Nanobody design against an archaeal sterol carrier protein

The binder covers a largely helical surface of an archaeal sterol carrier protein, where leucines, a methionine and a tyrosine form a hydrophobic patch edged by charged residues. All structures and binding effects described here come from computational prediction, not from experiment.

Target sequence: MKEILQELVDKFNAKDDPRKEKIKDLRRTIVIRFTDDGTYNFKLEDAKLSDVEEGEIQADILVETTTQIFKDILDKKEDALTAYLTKKIKIKAKLMDKLLLSDLLK

Starting nanobody: QVQLVESGGGLVQPGGSLRLSCVDSRSITDYTFLNWYRQAPGKERELVAALIGGISGEYADSVKGRFTISRDNAKNTVYLQMRDLKPEDTAVYYCNLAKRGELLDAPWGQGTQVTVSS

Backbone model:
């Protein structure tokens, strides 16, 4: 999963998305816990994601899901907002951060 | 252009109730984010309630169990039912409605003042 997450980070950082200007002041620690694999972390700062590291740390945004559900979201076989509403992913975060995730991942 | 209007604010005693309304001249059935924010004097605007995906009510911890968001599509209206009001709920309340991908671009209305005071 680390390689797949690092590819996501690299794609996000390479994307020329005008919405990045609106999140440039945000600083967030993100943890993704895979119930059938490991736990990984990265940070959002200056509209960029850090490299992926292994392990659990204190998080602003904690996502818990399976590897298959996460891959289906990346492959556009599953919609991120639908997965949240149907409880295929769990998100512990402030309400606004949940909305930002769903809005940015469309 | 602002096309939504908030109403239903007022002065209320602690423990009281108010129902806020947000009327949009457009159909609200296509919006993914139907949200209520509030801004107290000298503070940043904060999200207090969201009807996520147009169906799932979620709330900030400070209002959970006391506030209920709902909608009436036939009237193009979003509601915020507030119960057990406290002095710390005193703020200007704004609704903000957005399609997916437009959350940060949606225009603001004038808001409606809620004052909770003895």
């Amino acid at each position: 999963m680390k390689e797949i997450l690092q590819e996501l980070v690299d794609k996000f950082n390479a994307k020329d998305d005008p919405r990045k200007e609106k999140i440039k002041d945000l600083r967030r620690t993100i943890v993704i816990r895979f119930t059938d694999d490991g736990t990984y972390n990265f940070k959002l700062e200056d509209a960029k994601l850090s490299d992926v590291e292994e392990g659990e740390i204190q998080a602003d945004i904690l996502v818990e899901t399976t590897t298959q559900i996460f891959k289906d979201i990346l492959d556009k076989k599953e919609d991120a907002l639908t997965a949240y509403l149907t409880k295929k992913i769990k998100i512990k975060a402030k309400l606004m951060d949940k909305l930002l995730l769903s809005d940015l991942l469309k | 252009q602002v096309q939504l209007v908030e109403s239903g604010g007022g002065l209320v005693q602690p423990g009281g109730s108010l129902r806020l309304s947000c009327v949009d001249s457009r159909s609200i059935t296509d919006y993914t984010f139907l949200n209520w924010y509030r801004q107290a004097p000298g503070k940043e605007r904060e999200l207090v309630a969201a009807l996520i995906g147009g169906i799932s009510g979620e709330y900030a911890d400070s209002v959970k169990g006391r506030f209920t968001i709902s909608r009436d599509n036939a009237k193009n209206t979003v509601y915020l039912q507030m119960r057990d009001l406290k002095p710390e709920d005193t703020a200007v309340y704004y609704c903000n409605l957005a399609k997916r991908g437009e959350l940060l671009d949606a225009p603001w209305g004038q808001g409606t003042q809620v004052t909770v005071s003895s």

Numbering runs sequentially along each chain, without an antibody scheme. Binder F33 in CDR1, framework L47, and A50, I52 and I55 in CDR2 cover the patch around target L85, L95 and L99, while CDR3 reaches target K22, D79 and D103. Every replacement is in the binder, and each candidate is built from and compared with the reference, the best design so far.

L104→I, in CDR3, gives a poorer predicted binder. Isoleucine keeps leucine's contacts with target K22 and L100 and adds a backbone hydrogen bond to K22, but neighbouring binder L103 loses target M96 and L100. Branching close to the backbone may unsettle that neighbour.

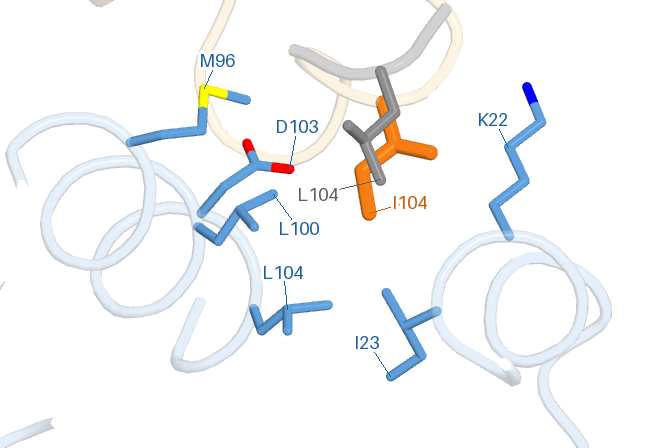
L104→I near target K22 and L100, with the old side chain gray, the new one orange and target residues blue. Each close-up shows one of several predicted models, with close polar atoms joined by dashes; the description keeps to bonds found in a majority of the models.

With Y59→F in CDR2 and L103→Y in CDR3, computed binding goes down. Position 59 only grazes target L95 either way. Tyrosine at 103 keeps target L99, L100 and D103 but loses M96, suggesting that a flat ring fits less well than leucine.

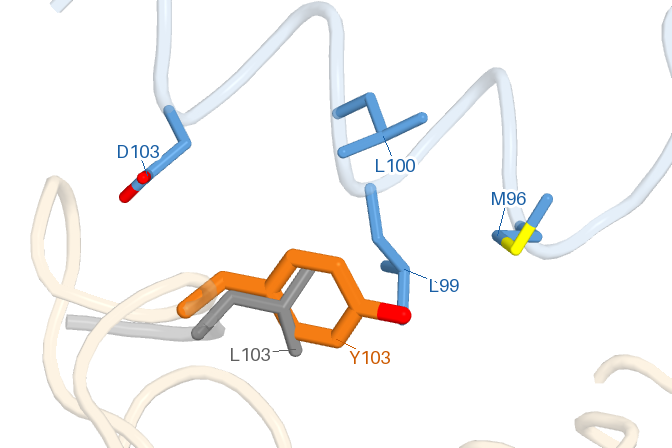
L103→Y with target M96, L99, L100 and D103.

F33→Y is predicted to boost binding and enters the reference. The ring still rests against target L99 and D103, now also reaches L81, and hydrogen-bonds to D103. Binder I52 gains target L81 too. Tyrosine plausibly suits this border because it offers a ring to the leucines and a hydroxyl to the acid.

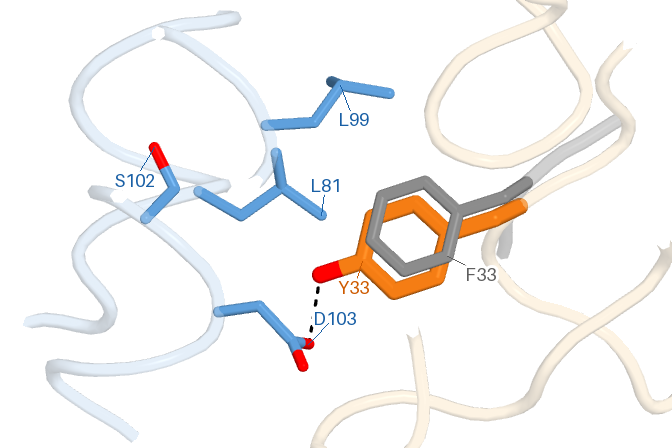
F33→Y among target L81, L99, S102 and D103.

E58→Y, in CDR2, is predicted to be very damaging. Glutamate hydrogen-bonds to target Y84 and forms a salt bridge with K98, whereas tyrosine lies against T82, L85 and T86 in a shifted pose. Binder Y33 loses target L99 and D103, so the bulky ring may not fit the original arrangement.

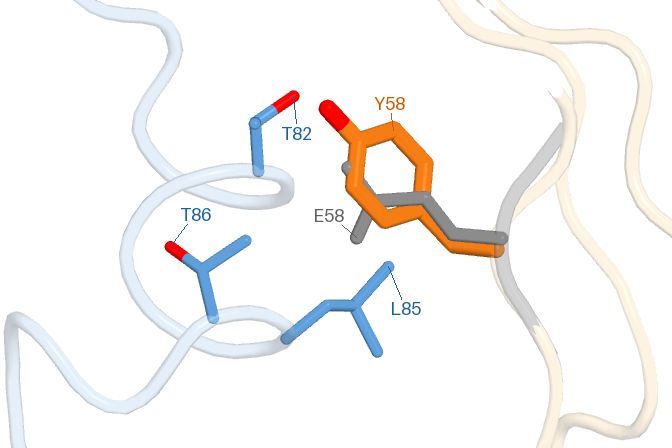
E58→Y near target T82, L85 and T86, with the old binder laid onto the new pose.

Combining Y33→R, I52→F and G101→E sends computed binding sharply down. The original residues engage target L81, L85, L99 and D103, but the candidate cannot be placed reliably, so its contacts offer no explanation and no single replacement can be blamed.

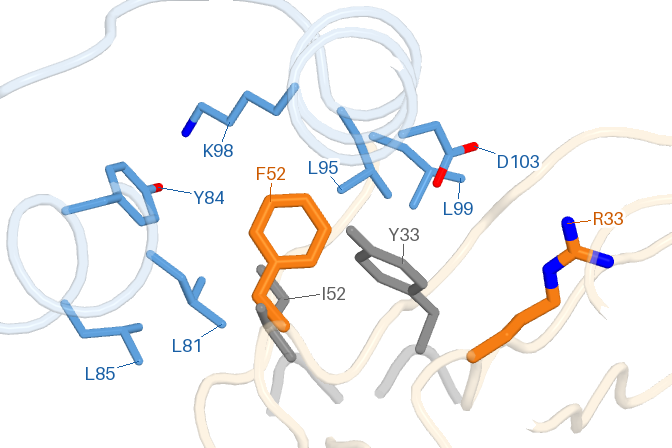
I52→F and Y33→R with target L81, L85, L99 and D103.

L103→D is predicted to diminish binding. The new aspartate forms a salt bridge with target K22 but gives up leucine's contacts with M96, L99 and L100 and its backbone bond to target D103. An ion pair seems poor compensation for uncovering that hydrophobic surface.

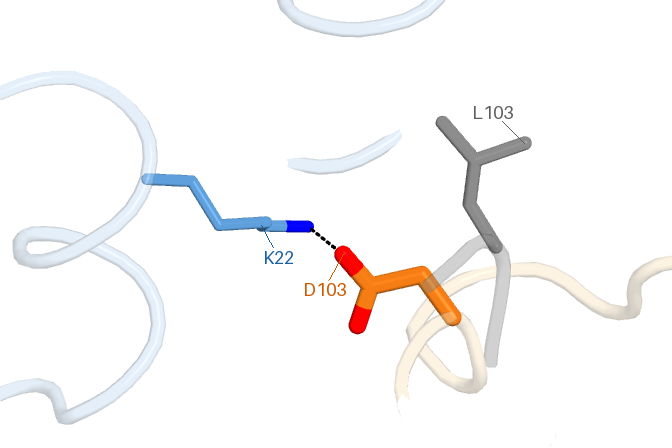
L103→D and target K22, with the old binder laid onto the new pose.

The candidate carrying L103→V and L104→I is a poorer predicted binder. Position 104 keeps its contacts, but the shorter valine no longer reaches target M96 or L100, and binder Y33 loses its hydrogen bond to target D103. Hydrophobicity without leucine's reach appears insufficient at 103.

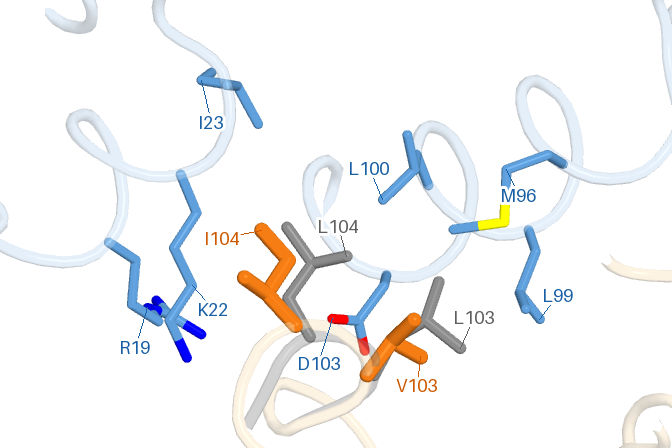
L104→I and L103→V near target K22, M96, L99 and L100.

Computed binding falls with Y33→A, S56→N and G101→M. Asparagine sits closer against target L85, and methionine adds contact with the target's R19, L104 and K106. Alanine, however, keeps none of tyrosine's hold on target L81, L99 and D103, a loss that may outweigh those peripheral gains.

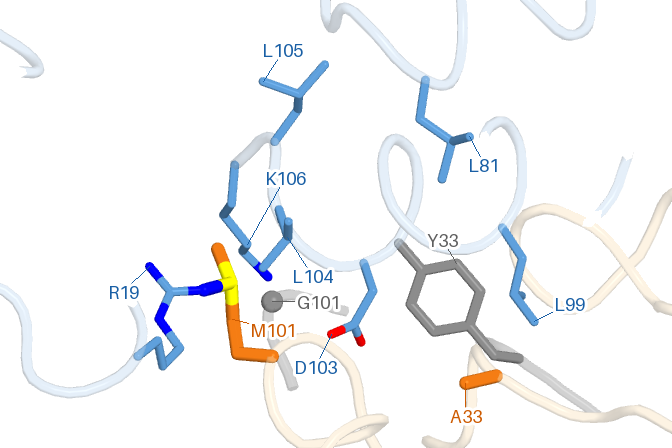
G101→M and Y33→A with target R19, L81, L99, D103 and K106.

I52→V together with L104→Y is predicted to be damaging. Valine retains target L85 and L99 but falls short of L81. Tyrosine adds target M96 while losing the backbone bond that L104 makes to K22 in the reference, and binder E102 loses its own to target D103. Either replacement could be responsible.

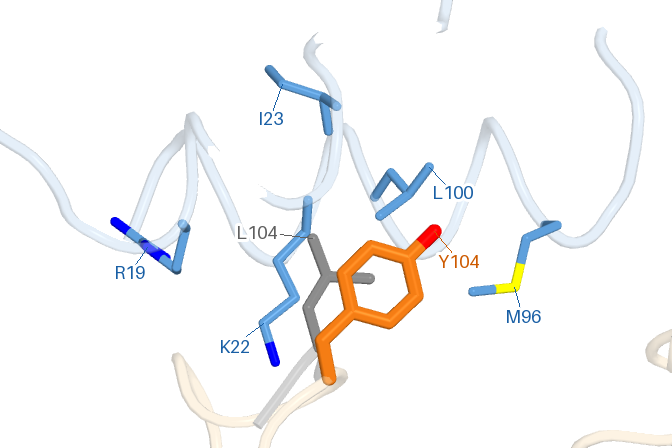
L104→Y near target K22, M96 and L100.

I52→L, G101→K and D105→P make a far poorer predicted binder. Leucine keeps only target L99, losing L81 and L85. The backbone bond from position 101 to target D103 disappears, as does the salt bridge from 105 to K22. Weakening both CDR2 and CDR3 at once probably explains the size of the drop.

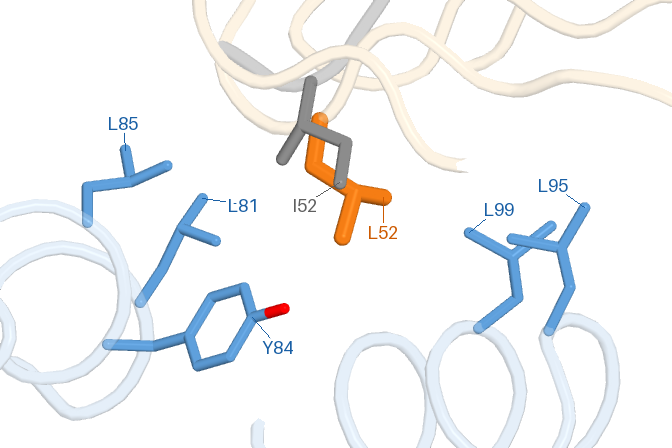
I52→L among target L81, L85 and L99.

T32→G, E102→D and L104→S together are predicted to diminish binding. Glycine drops a marginal contact with target L81, and aspartate preserves the backbone bond to target D103. Small, polar serine keeps K22 but loses target L100, while binder I52 loses all its leucine partners. Reduced hydrophobic contact is a likely cause.

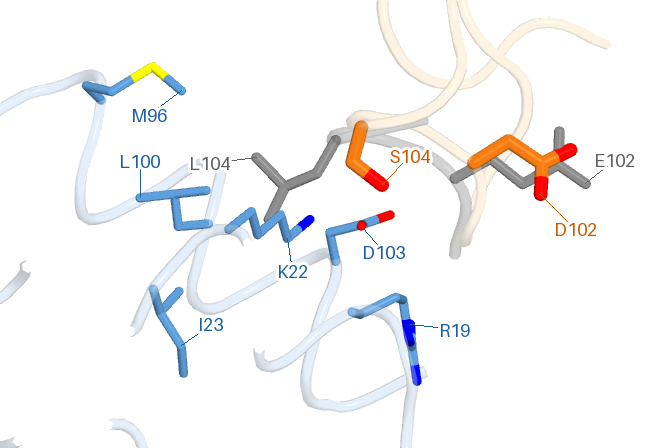
L104→S and E102→D near target K22, L100 and D103.

With T29→A, S56→T and E58→L, computed binding goes up, and all three join the reference. Position 29, in CDR1, stays clear of the target, and 56 still brushes target L85. Leucine at 58 trades glutamate's polar links to target Y84 and K98 for contact with L95. It may extend the hydrophobic interface without tyrosine's bulk, though its contribution is not isolated.

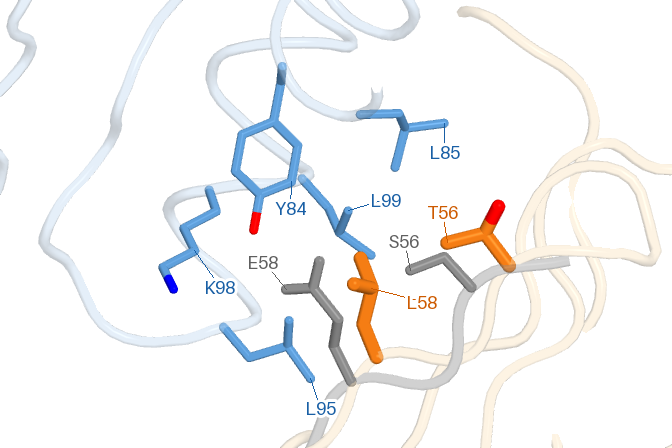
E58→L and S56→T with target Y84, L85, L95 and K98.

The pair G53→N and E102→G is predicted to be advantageous and is carried forward. Asparagine, in CDR2, makes only a light new contact with target L85, and glycine keeps the backbone bond to target D103. The contacts do not explain the gain, although removing a negative charge near that aspartate could help.

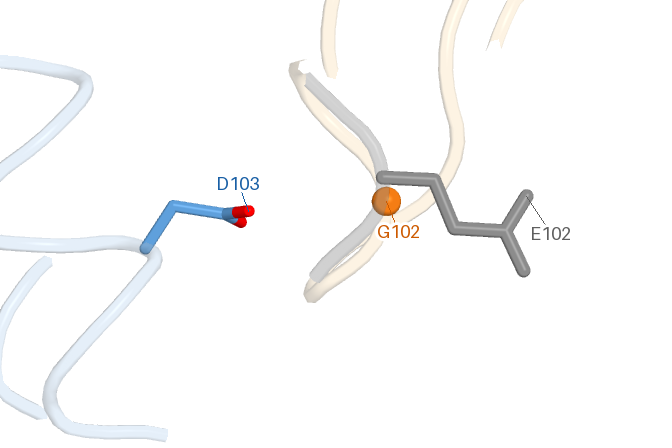
E102→G beside target D103.

A50→I, Y59→W and R100→D are predicted to diminish binding greatly. Isoleucine presses more closely on target L95 and L99, while position 59 remains marginal. Aspartate forfeits arginine's salt bridges with target D79 and D103, and the pose shifts. Charge repulsion is a plausible cause, but crowding at 50 could contribute.

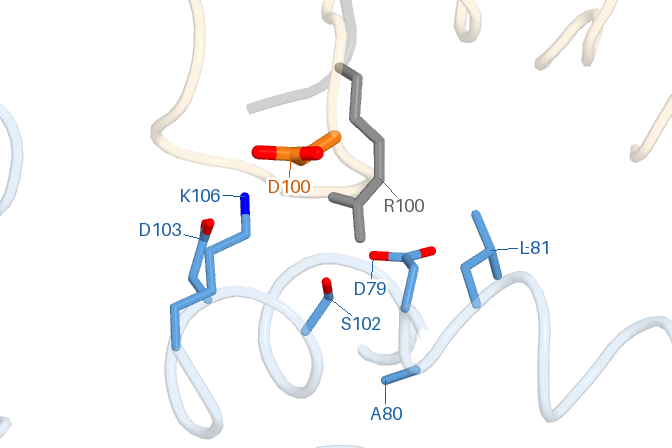
R100→D near target D79, S102, D103 and K106.

L103→R yields a much poorer predicted binder. Leucine nestles among target M96, L99 and L100, whereas the arginine candidate has no dependable modelled placement. A charged group is presumably ill suited to this hydrophobic site, as the aspartate result also suggests.

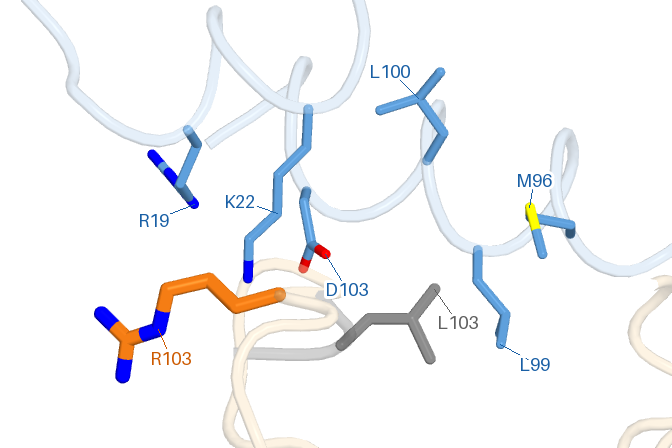
L103→R with target M96, L99, L100 and D103.

R100→P is predicted to be severely damaging. Proline only skims target D103 and K106, losing the salt bridges, the contact with L81 and the hydrogen bond to the S102 backbone. This lone replacement points to a need for arginine's reach and charge, though proline may also distort CDR3.

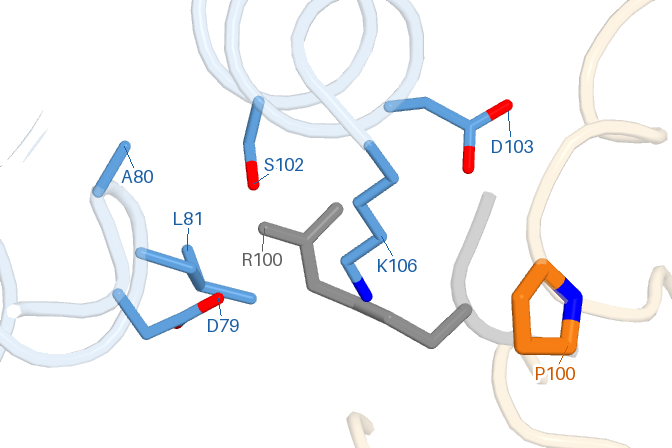
R100→P near target D79, L81, S102 and D103.

Computed binding drops steeply with R100→V and L103→I. Valine retains only target K106 and cannot form salt bridges. Isoleucine keeps target M96 and L99 but loses L100 and the backbone bond to D103. Both losses echo earlier candidates, and their shares cannot be separated.

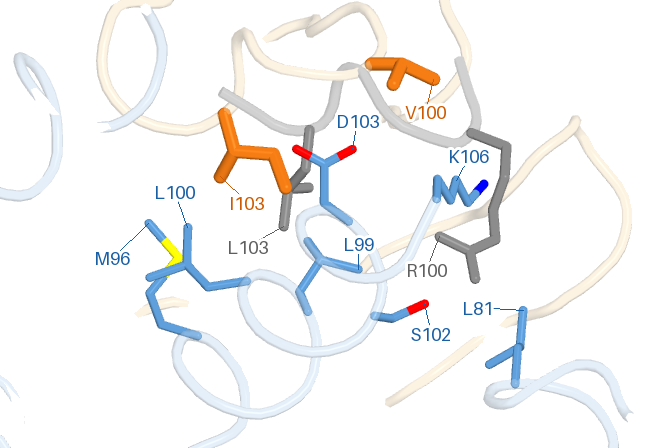
L103→I and R100→V with target M96, L99, L100, D103 and K106.

The best design carries T29→A, F33→Y, G53→N, S56→T, E58→L and E102→G. It is a far better predicted binder than the start, with a confidently modelled interface.

Final nanobody: QVQLVESGGGLVQPGGSLRLSCVDSRSIADYTYLNWYRQAPGKERELVAALINGITGLYADSVKGRFTISRDNAKNTVYLQMRDLKPEDTAVYYCNLAKRGGLLDAPWGQGTQVTVSS

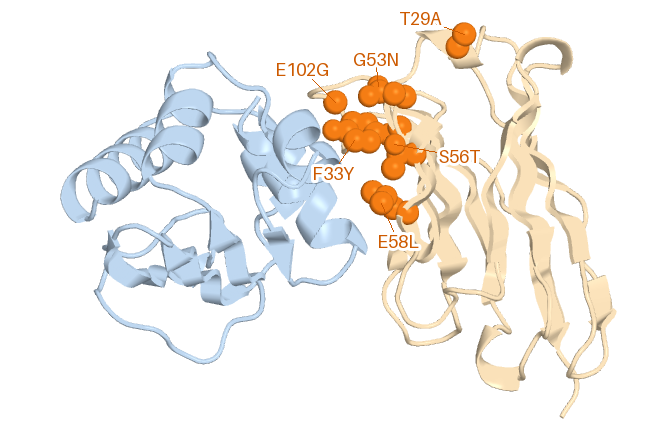
The final complex, with the target pale blue, the binder pale orange and side chains that differ from the start as orange spheres.

The predictions favor aliphatic cover for the target's hydrophobic patch: binder L103 against target M96, L99 and L100, binder I52 across target L81, L85 and L99, and binder L104 against target K22 and L100. Framework Y37 and L47 support this layer, and leucine at 58 is compatible with it. Shape matters, since even close substitutes at 52, 103 and 104 appear only in poorer predicted binders.

At the polar edge, the predictions favor tyrosine at binder 33 and arginine at 100, which converge on target D103, with the arginine also pairing with D79. The CDR3 backbone from 101 to 103 bonds to the same D103, with glycine at 101 and 102 in the best design, and binder D105 pairs with target K22. The models argue against removing R100, placing a charge at binder 103 or tyrosine at 58, and trading central contacts for peripheral ones.